# Minibinder design against a Bacillaceae YbjN domain-containing protein

Target sequence: MSTMAKDRRIKVHKRFVPFFQELKEANIIQDYQQLFMTAFVLGAKQRTENTDRGGLTAIIRAVIFGSGQLDLIRTVLYDRDSVIYEDEECLTKAESFVTTGLEILTTTVIHEFVFTAEDGTVHLLPGKEQEALLALMRYVHEDSVSVPF

Starting binder sequence: MSEDNEDIREALRALARYLVRGQTYVTFAPGADKKGGDEDEPVLQEWQEALERAYKRLRELLEALRRQ

In silico complex, binder last:
């Protein structure tokens, strides 16, 4: 059963907060947890946590996140560590992988459509919203083509 | 760990891979936004239902591991 506090918030590194906001404003994502999960998967594939937790800031209420997505995080971590983590540890570890995943996303998949401001924050280039969406859709299509059910 | 746990681990990997790809596709597919996808996209709805079934199976496998 879930042991997570109802008011627990899920955090991302503050340098990516404008990126989340701008993707939502452009209707590229509908909810922040969608991008969080995409970034988690990218970071987890590299198997490298970013342990800089000093810059993390709350962005998503955990109650909105959904038990299924939490189970997905738990499964990925179980494959890595052979431990079935409780909810709080799942989220704490996911937050660390998401920082790595956001770096990957913004320096590879959509690097042409983002910029880093002088204060270190990451932004979507104005006027590039549709190109960024197309690049994300192409990435999703290539990643999902070979999965049977 | 036993061979039974390795079989469960492989099933978990297959489900996780499926869920990652399916959830990402639902997120970014054209017309898949939550406003447009809930009434006029039968293919998208079938994907969402399949994802729900896969999440249920994932939970069952995790619970099976916990009981060991």
């Amino acid at each position: 059963m879930s042991t997570m506090a109802k008011d627990r918030r899920i955090k991302v590194h503050k340098r990516f907060v404008p990126f989340f906001q701008e993707l939502k404003e452009a209707n590229i994502i509908q909810d922040y947890q969608q991008l969080f999960m995409t970034a988690f998967v990218l970071g987890a594939k590299q198997r490298t946590e970013n342990t800089d937790r000093g810059g993390l800031t709350a962005i998503i209420r955990a109650v909105i996140f959904g038990s299924g997505q939490l189970d997905l995080i738990r499964t990925v971590l179980y494959d890595r560590d052979s431990v079935i983590y409780e909810d709080e540890e799942c989220l704490t570890k996911a937050e660390s992988f998401v920082t790595t995943g956001l770096e990957i996303l913004t320096t590879t998949v959509i690097h042409e459509f983002v910029f880093t401001a002088e204060d270190g924050t990451v932004h979507l280039l104005p006027g590039k919203e549709q190109e960024a969406l197309l690049a994300l859709m192409r990435y999703v299509h290539e990643d999902s083509v070979s999965v049977p059910f | 760990m036993s061979e039974d746990n390795e079989d469960i681990r492989e099933a978990l990997r297959a489900l996780a891979r499926y869920l990652v790809r399916g959830q990402t596709y639902v997120t970014f597919a054209p017309g898949a936004d939550k406003k447009g996808g809930d009434e006029d996209e039968p293919v998208l709805q079938e994907w969402q239902e399949a994802l729900e079934r896969a999440y249920k199976r994932l939970r069952e496998l995790l619970e099976a591991l916990r009981r060991q």

All structures and effects described here come from computational prediction rather than measurement.

## R21->H/Y25->F

In the binder's first helix, R21 lies against target D143, S144 and V147, while Y25 grazes target V140. Predicted affinity decreases with this pair, and the starting design stays. H21 only brushes target S144 and V145, and F25 has no stable contact. The shorter histidine may cover less surface, but the two effects cannot be separated.

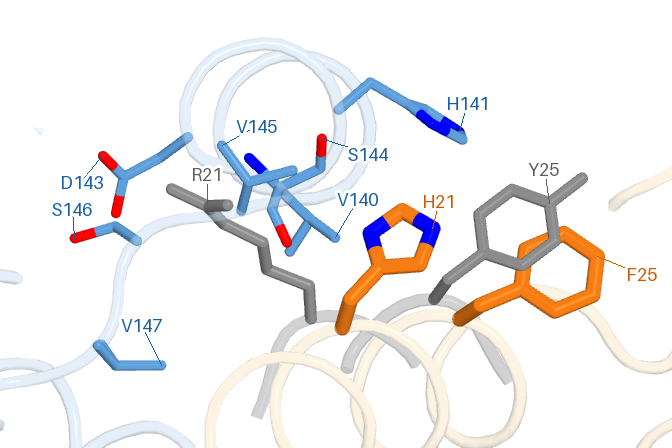
R21->H/Y25->F near target V140, D143 and S144, with old side chains in gray, new ones in orange and target residues in blue. Only one of the repeated predictions is pictured each time, with dashes for its possible hydrogen bonds; some don't hold up in repeat predictions, and the text doesn't count them.

## A16->K/R21->H/G37->L/L62->F

Binder A16 grazes target L72 and T75, R21 meets target D143, S144 and V147, and G37, in the loop, has no lasting contact. On the second helix, L62 rests on target D71 and R74.

Predicted binding is stronger, making this the best design so far. K16 lies along target T75 and V76 and forms a salt bridge with D79, while binder R9 loses its own bridge to that aspartate. L37 reaches target Q130, L133 and L134, F62 spans target R74, T75, Y78 and I84, and H21 touches only lightly. Added nonpolar packing and the lysine's charge pairing are plausible contributors.

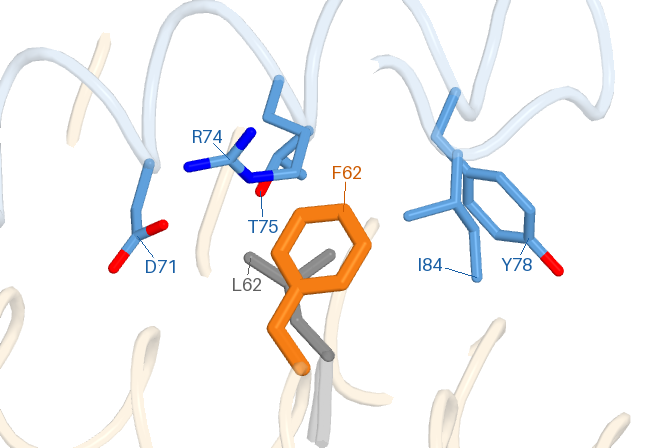
L62->F among target D71, R74, T75, Y78 and I84.

## L19->G/L37->V/F62->R

Binder L19 contacts target L72, L37 covers target Q130, L133 and L134, and F62 sits on target R74, T75, Y78 and I84. Predicted affinity is far lower, and the mutations are dropped. No reliable binding pose emerges. An arginine beside target R74 could be repelled, although the smaller residues at 19 and 37 might also contribute.

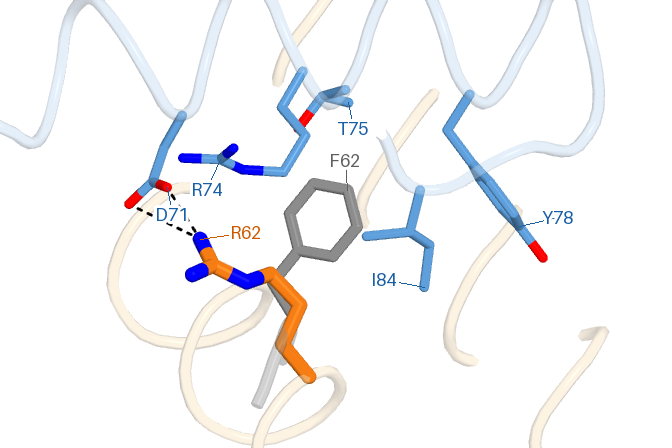
F62->R beside target D71, R74 and Y78.

## K34->I/L65->A

Binder K34 hydrogen bonds to target Q30, and L65 nestles against target Y78 and I84. The modelled interface deteriorates sharply, so neither change is kept. The binder's placement becomes uncertain. Isoleucine cannot make the side-chain hydrogen bond, and alanine is probably too short to cover the hydrophobic patch.

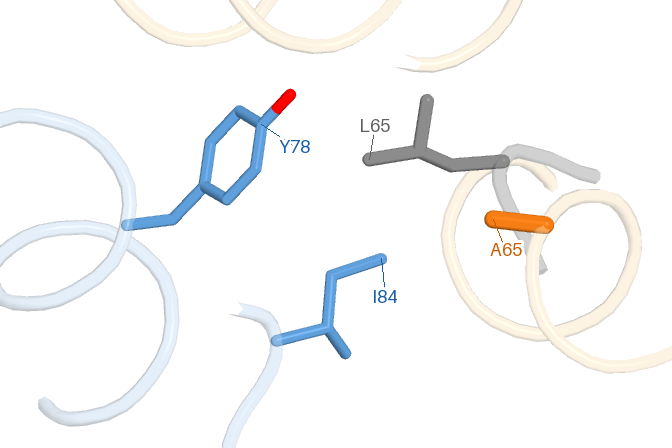
L65->A next to target Y78 and I84.

## F28->N/R59->V

Binder F28 sits among target I29, L35, T38 and L136. Binder R59 forms a salt bridge with target D71, near the like-charged R74. These mutations are expected to hurt greatly and are discarded. Without a dependable pose the cause is uncertain, but a small polar asparagine seems ill suited to the largely hydrophobic pocket, and valine cannot pair with the aspartate.

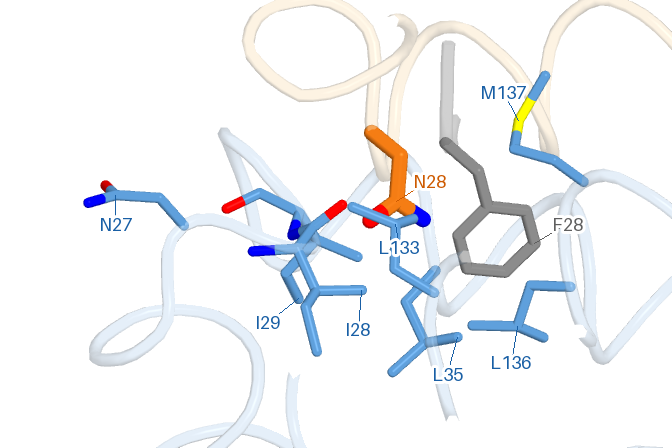
F28->N laid onto the earlier design's pose, near target I29, L35 and L136.

## L12->N/L37->Q/W47->Y/L58->Q

Binder L12 touches target T75 and Y78, L58 touches target D71 and T75, and L37 touches target Q130, L133 and L134. Binder W47 makes no consistent contact with the target. Predicted binding is much weaker, and the best design so far stands. No trustworthy complex is obtained, plausibly because polar amides replace interface leucines that would otherwise be buried.

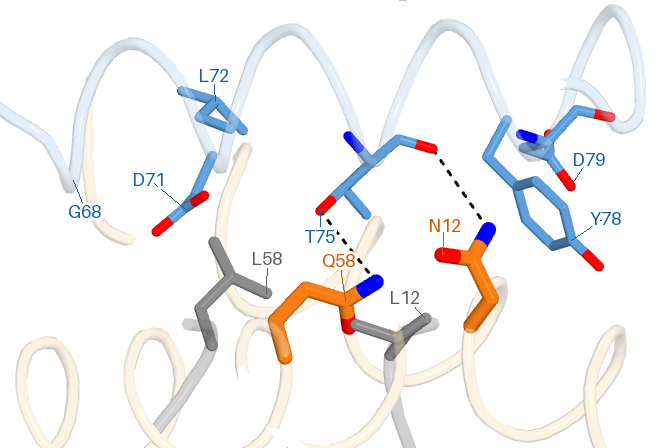
L58->Q and L12->N around target D71, T75 and Y78.

## Y55->E/F62->L

Binder Y55 rests on target G68, Q69 and L72, and F62 on target R74, T75, Y78 and I84. Predicted affinity is essentially unchanged, and the pair is not adopted. E55 retains only target G68, and L62 falls back to target D71 and R74. New packing by binder T24, Y25 and F28 may compensate. Neither aromatic ring appears essential here.

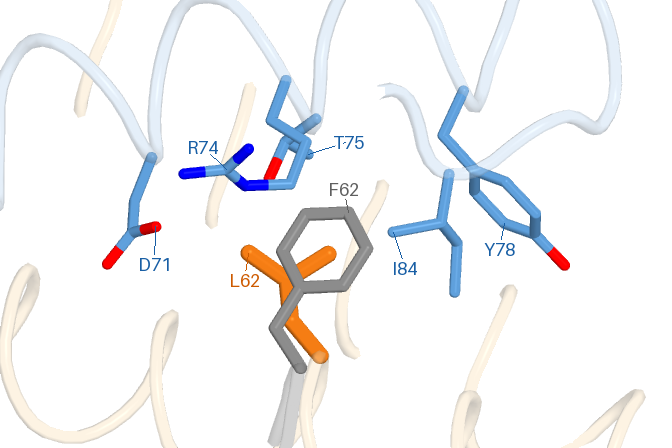
F62->L with target D71, R74, Y78 and I84.

## Y25->F/P30->Q

In the first helix, binder Y25 contacts target V140, and binder P30 contacts target Q30. The modelled interface improves, and both mutations are carried forward. F25 stays on target V140, while the binder's new Q30 hydrogen bonds to target Q34, a bond that binder Q23 gives up. Binder F28 gains target I28 and L133. Removing a helical proline may let this segment settle more closely. Y25->F also appeared in an earlier design with lower predicted affinity, which points tentatively to position 30.

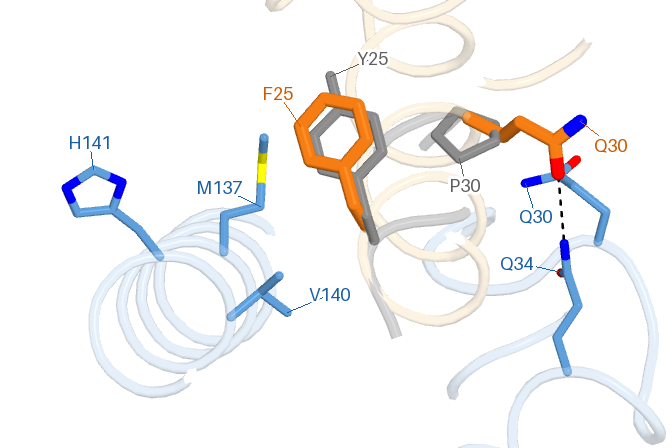
Y25->F/P30->Q near target Q30, Q34 and V140.

## L12->Y/Q30->N/R59->H/F62->W

Binder L12 lies on target T75 and Y78, Q30 bonds to target Q34, R59 pairs with target D71, and F62 covers target R74, T75, Y78 and I84.

Predicted affinity decreases steeply, and the set is rejected. Y12 trades target Y78 for D79, and the shorter N30 loses the hydrogen bond. H59 hydrogen bonds to target D71, and W62 keeps the phenylalanine's partners. Binder K16 and L65 lose target T75 and I84, respectively, suggesting that the bulkier rings crowd their neighbours.

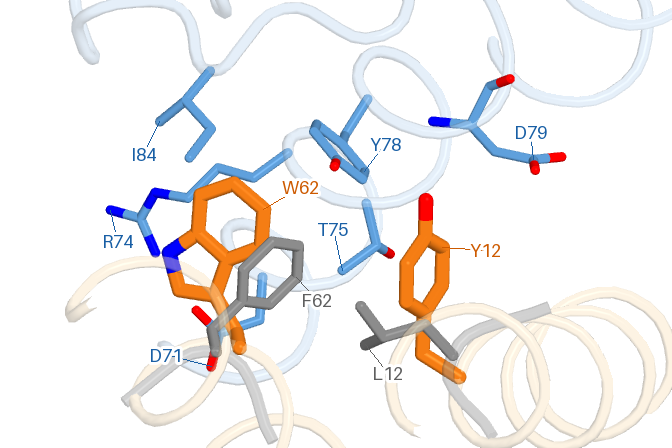
F62->W and L12->Y around target T75, Y78, D79 and I84.

## L58->M/R59->H

On the second helix, binder L58 contacts target D71 and T75, and R59 makes its salt bridge to target D71. This pair is expected to help and joins the best design so far. M58 adds target L72, and H59 hydrogen bonds to target D71. Binder K16 and R17 also reach target F149 and P148, respectively. Flexible methionine may fit the surface better, and histidine may avoid repulsion from target R74, though neither is tested alone.

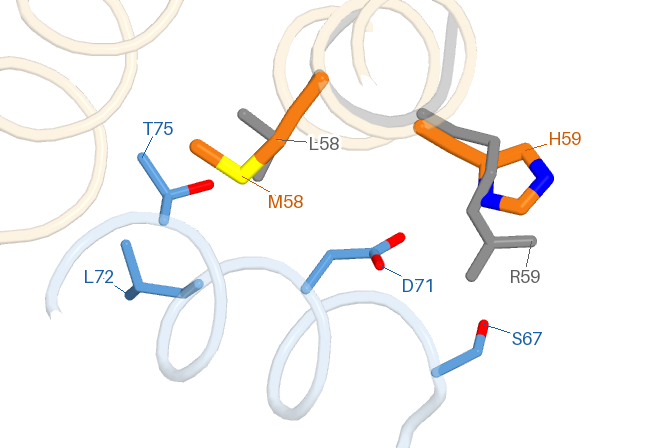
L58->M/R59->H against target D71, L72 and T75.

## G31->A/A32->M

Binder G31 skims target N27, I28, Q30 and L133, and A32 touches target M137. Predicted binding stays about level, so the originals remain. A31 packs against target I28 and L133, and M32 against target L133, L134 and M137. The contacts do not explain why this extra packing brings no gain.

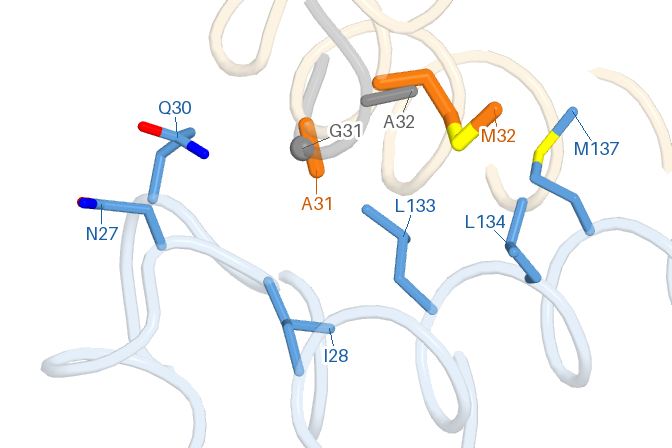
G31->A/A32->M near target I28, L133, L134 and M137.

## V20->S/Q23->M

Binder V20 meets target V41 and F149, whereas Q23 has no persistent partner. The modelled interface is about as good as before, and the pair is set aside. M23 reaches target M37, V41 and L72, but both S20 and binder K16 lose target F149. The gain and loss may cancel.

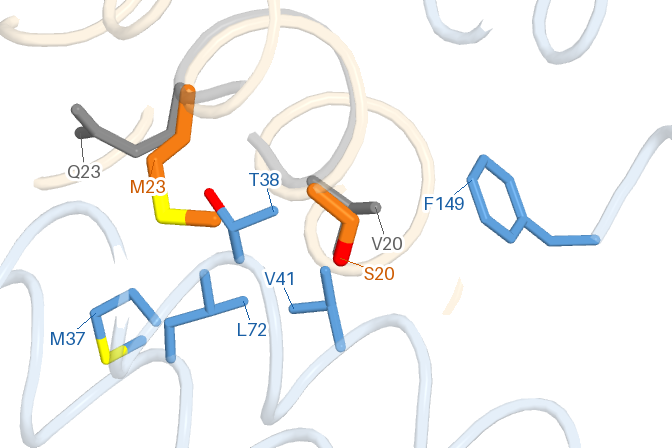
V20->S/Q23->M among target M37, V41, L72 and F149.

## L19->G/T24->M/E46->A

Binder L19 rests on target L72 and T24 on target V140, while E46, in the second helix, has no regular target contact. Predicted affinity increases, and all three mutations are retained.

M24 extends across target T38, V41 and V140, a largely nonpolar surface that probably suits its longer side chain. G19 only grazes target L72, which binder Y55 now contacts, and A46 remains away from the target. Binder H59 loses its bond to target D71. Since L19->G is tolerated here, it is less likely to have caused the earlier drop alongside L37->V/F62->R.

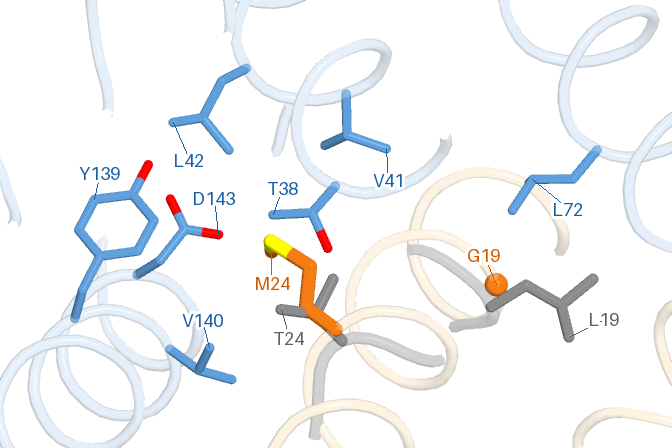
T24->M and L19->G near target T38, V41, L72 and V140.

## F25->L/Q30->R/E39->D

Binder F25 and E39 lightly touch target V140 and M137, respectively, and binder Q30 hydrogen bonds to target Q34. There is little change in predicted affinity, and nothing is carried forward. L25 brushes target V140 and H141, D39 has no stable contact, and binder R30 leans on target Q30. The hydrogen bond to target Q34 therefore seems dispensable.

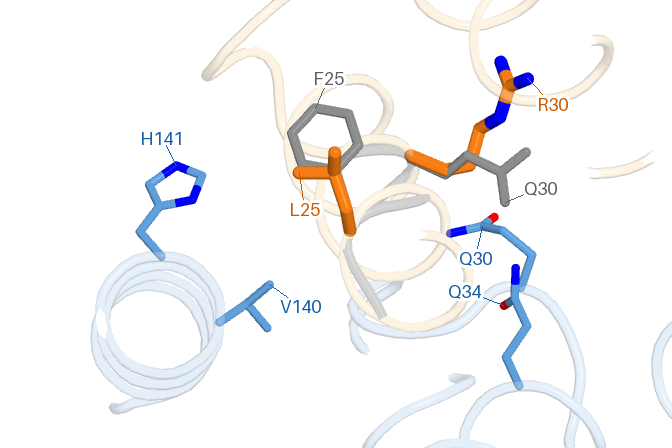
Q30->R and F25->L beside target Q30, Q34, V140 and H141.

## K16->E/F28->M/A32->R/L65->P

Binder K16 forms a salt bridge with target D79 and bonds to the backbone of target F149. F28 sits among target I28, T38, L133, L136 and V140, A32 touches target M137, and L65 covers target Y78 and I84.

Predicted binding is far weaker, and the set is abandoned. No convincing pose remains. Glutamate could repel target D79, proline could disrupt the binder's second helix, and methionine and arginine may fit their hydrophobic sites poorly.

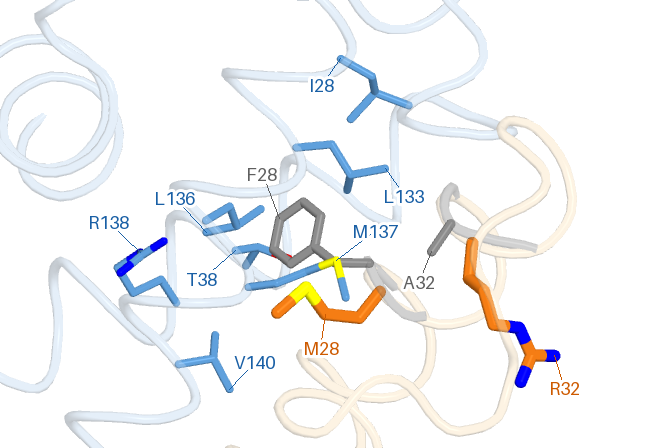
F28->M and A32->R around target I28, L133, L136 and M137.

## G22->V/K35->E

Binder G22 has no sustained target contact. K35 hydrogen bonds to the backbone of target A26 and lies against target L133. Predicted affinity is lower with these mutations, which are not kept. V22 finds no partner, and E35 only grazes target L133. Binder F28 and L37 lose target L133 and Q130, despite new contacts around binder Q23, M24 and T27. Glutamate cannot donate lysine's hydrogen bond, which may loosen this end of the interface.

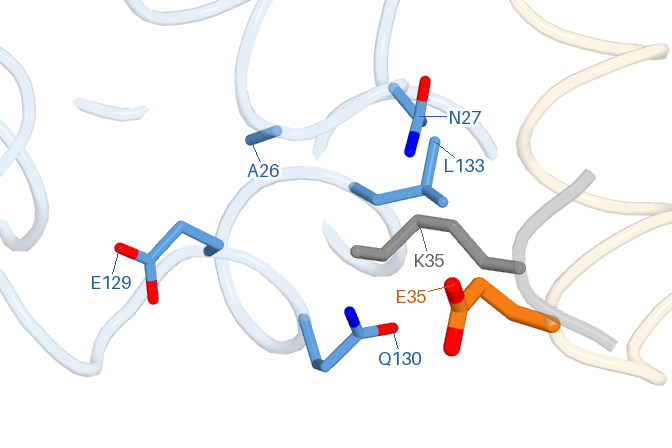
K35->E near target A26, E129 and L133.

## R9->K/Q45->R

Binder R9 packs against target Y78 and hydrogen bonds to target S82 and the D79 backbone, while Q45 lacks a steady partner. The expected effect is negligible, and the best design so far stays. K9 keeps target Y78 and S82 but loses the backbone bond, and R45 does not engage the target. Either long, basic side chain seems adequate at position 9.

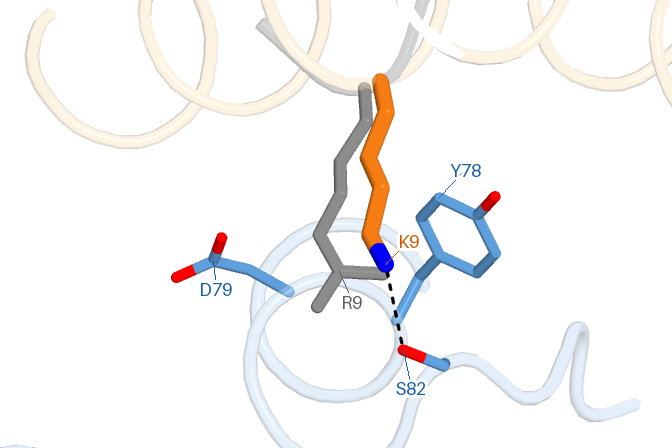
R9->K with target Y78, D79 and S82.

## Q23->T/L65->M

Binder Q23 contacts target M37 and L72, and L65 contacts target Y78 and I84. Predicted affinity holds roughly steady, so the pair is left out. T23 retains only target M37, while M65 keeps both of leucine's partners, probably because it is similarly large and nonpolar.

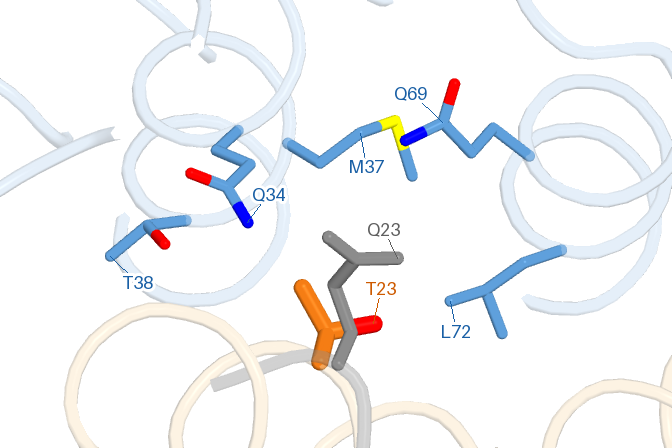
Q23->T near target Q34, M37 and L72.

## The best design overall

The best design carries A16->K/L19->G/R21->H/T24->M/Y25->F/P30->Q/G37->L/E46->A/L58->M/R59->H/L62->F. Its predicted binding is far stronger than that of the starting design, and its interface is modelled with confidence.

Final binder sequence: MSEDNEDIREALRALKRYGVHGQMFVTFAQGADKKGLDEDEPVLQAWQEALERAYKRMHELFEALRRQ

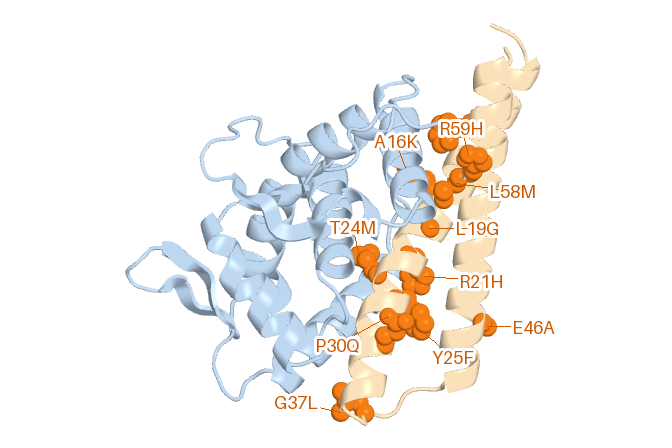
The whole final complex, with the target in pale blue, the binder in pale orange and side chains that differ from the start as orange spheres.

## What the predictions favor for this target

The predictions favor nonpolar packing in two regions. Along target L72, T75, Y78 and I84, they favor binder leucine at 12, methionine at 58, phenylalanine or leucine at 62, and leucine or methionine at 65. Across target I28, T38, V41, L133, L136 and V140, they favor binder methionine at 24 and phenylalanine at 28, with leucine at 37 nearby.

Basic residues suit the edges: binder R13 and K16 pair with target D79, arginine or lysine at 9 reaches target S82, and K35 bonds to the target A26 backbone. Binder positions 19, 23 and 25 appear more forgiving, as does 30, where glutamine and arginine perform similarly.

The predictions argue against polar replacements at binder 12, 28, 37 and 58, glutamate at 16 or 35, arginine at 62, alanine or proline at 65, and larger rings at 12 and 62 together. Every mutation was tested in combination, so these preferences for individual positions remain inferences.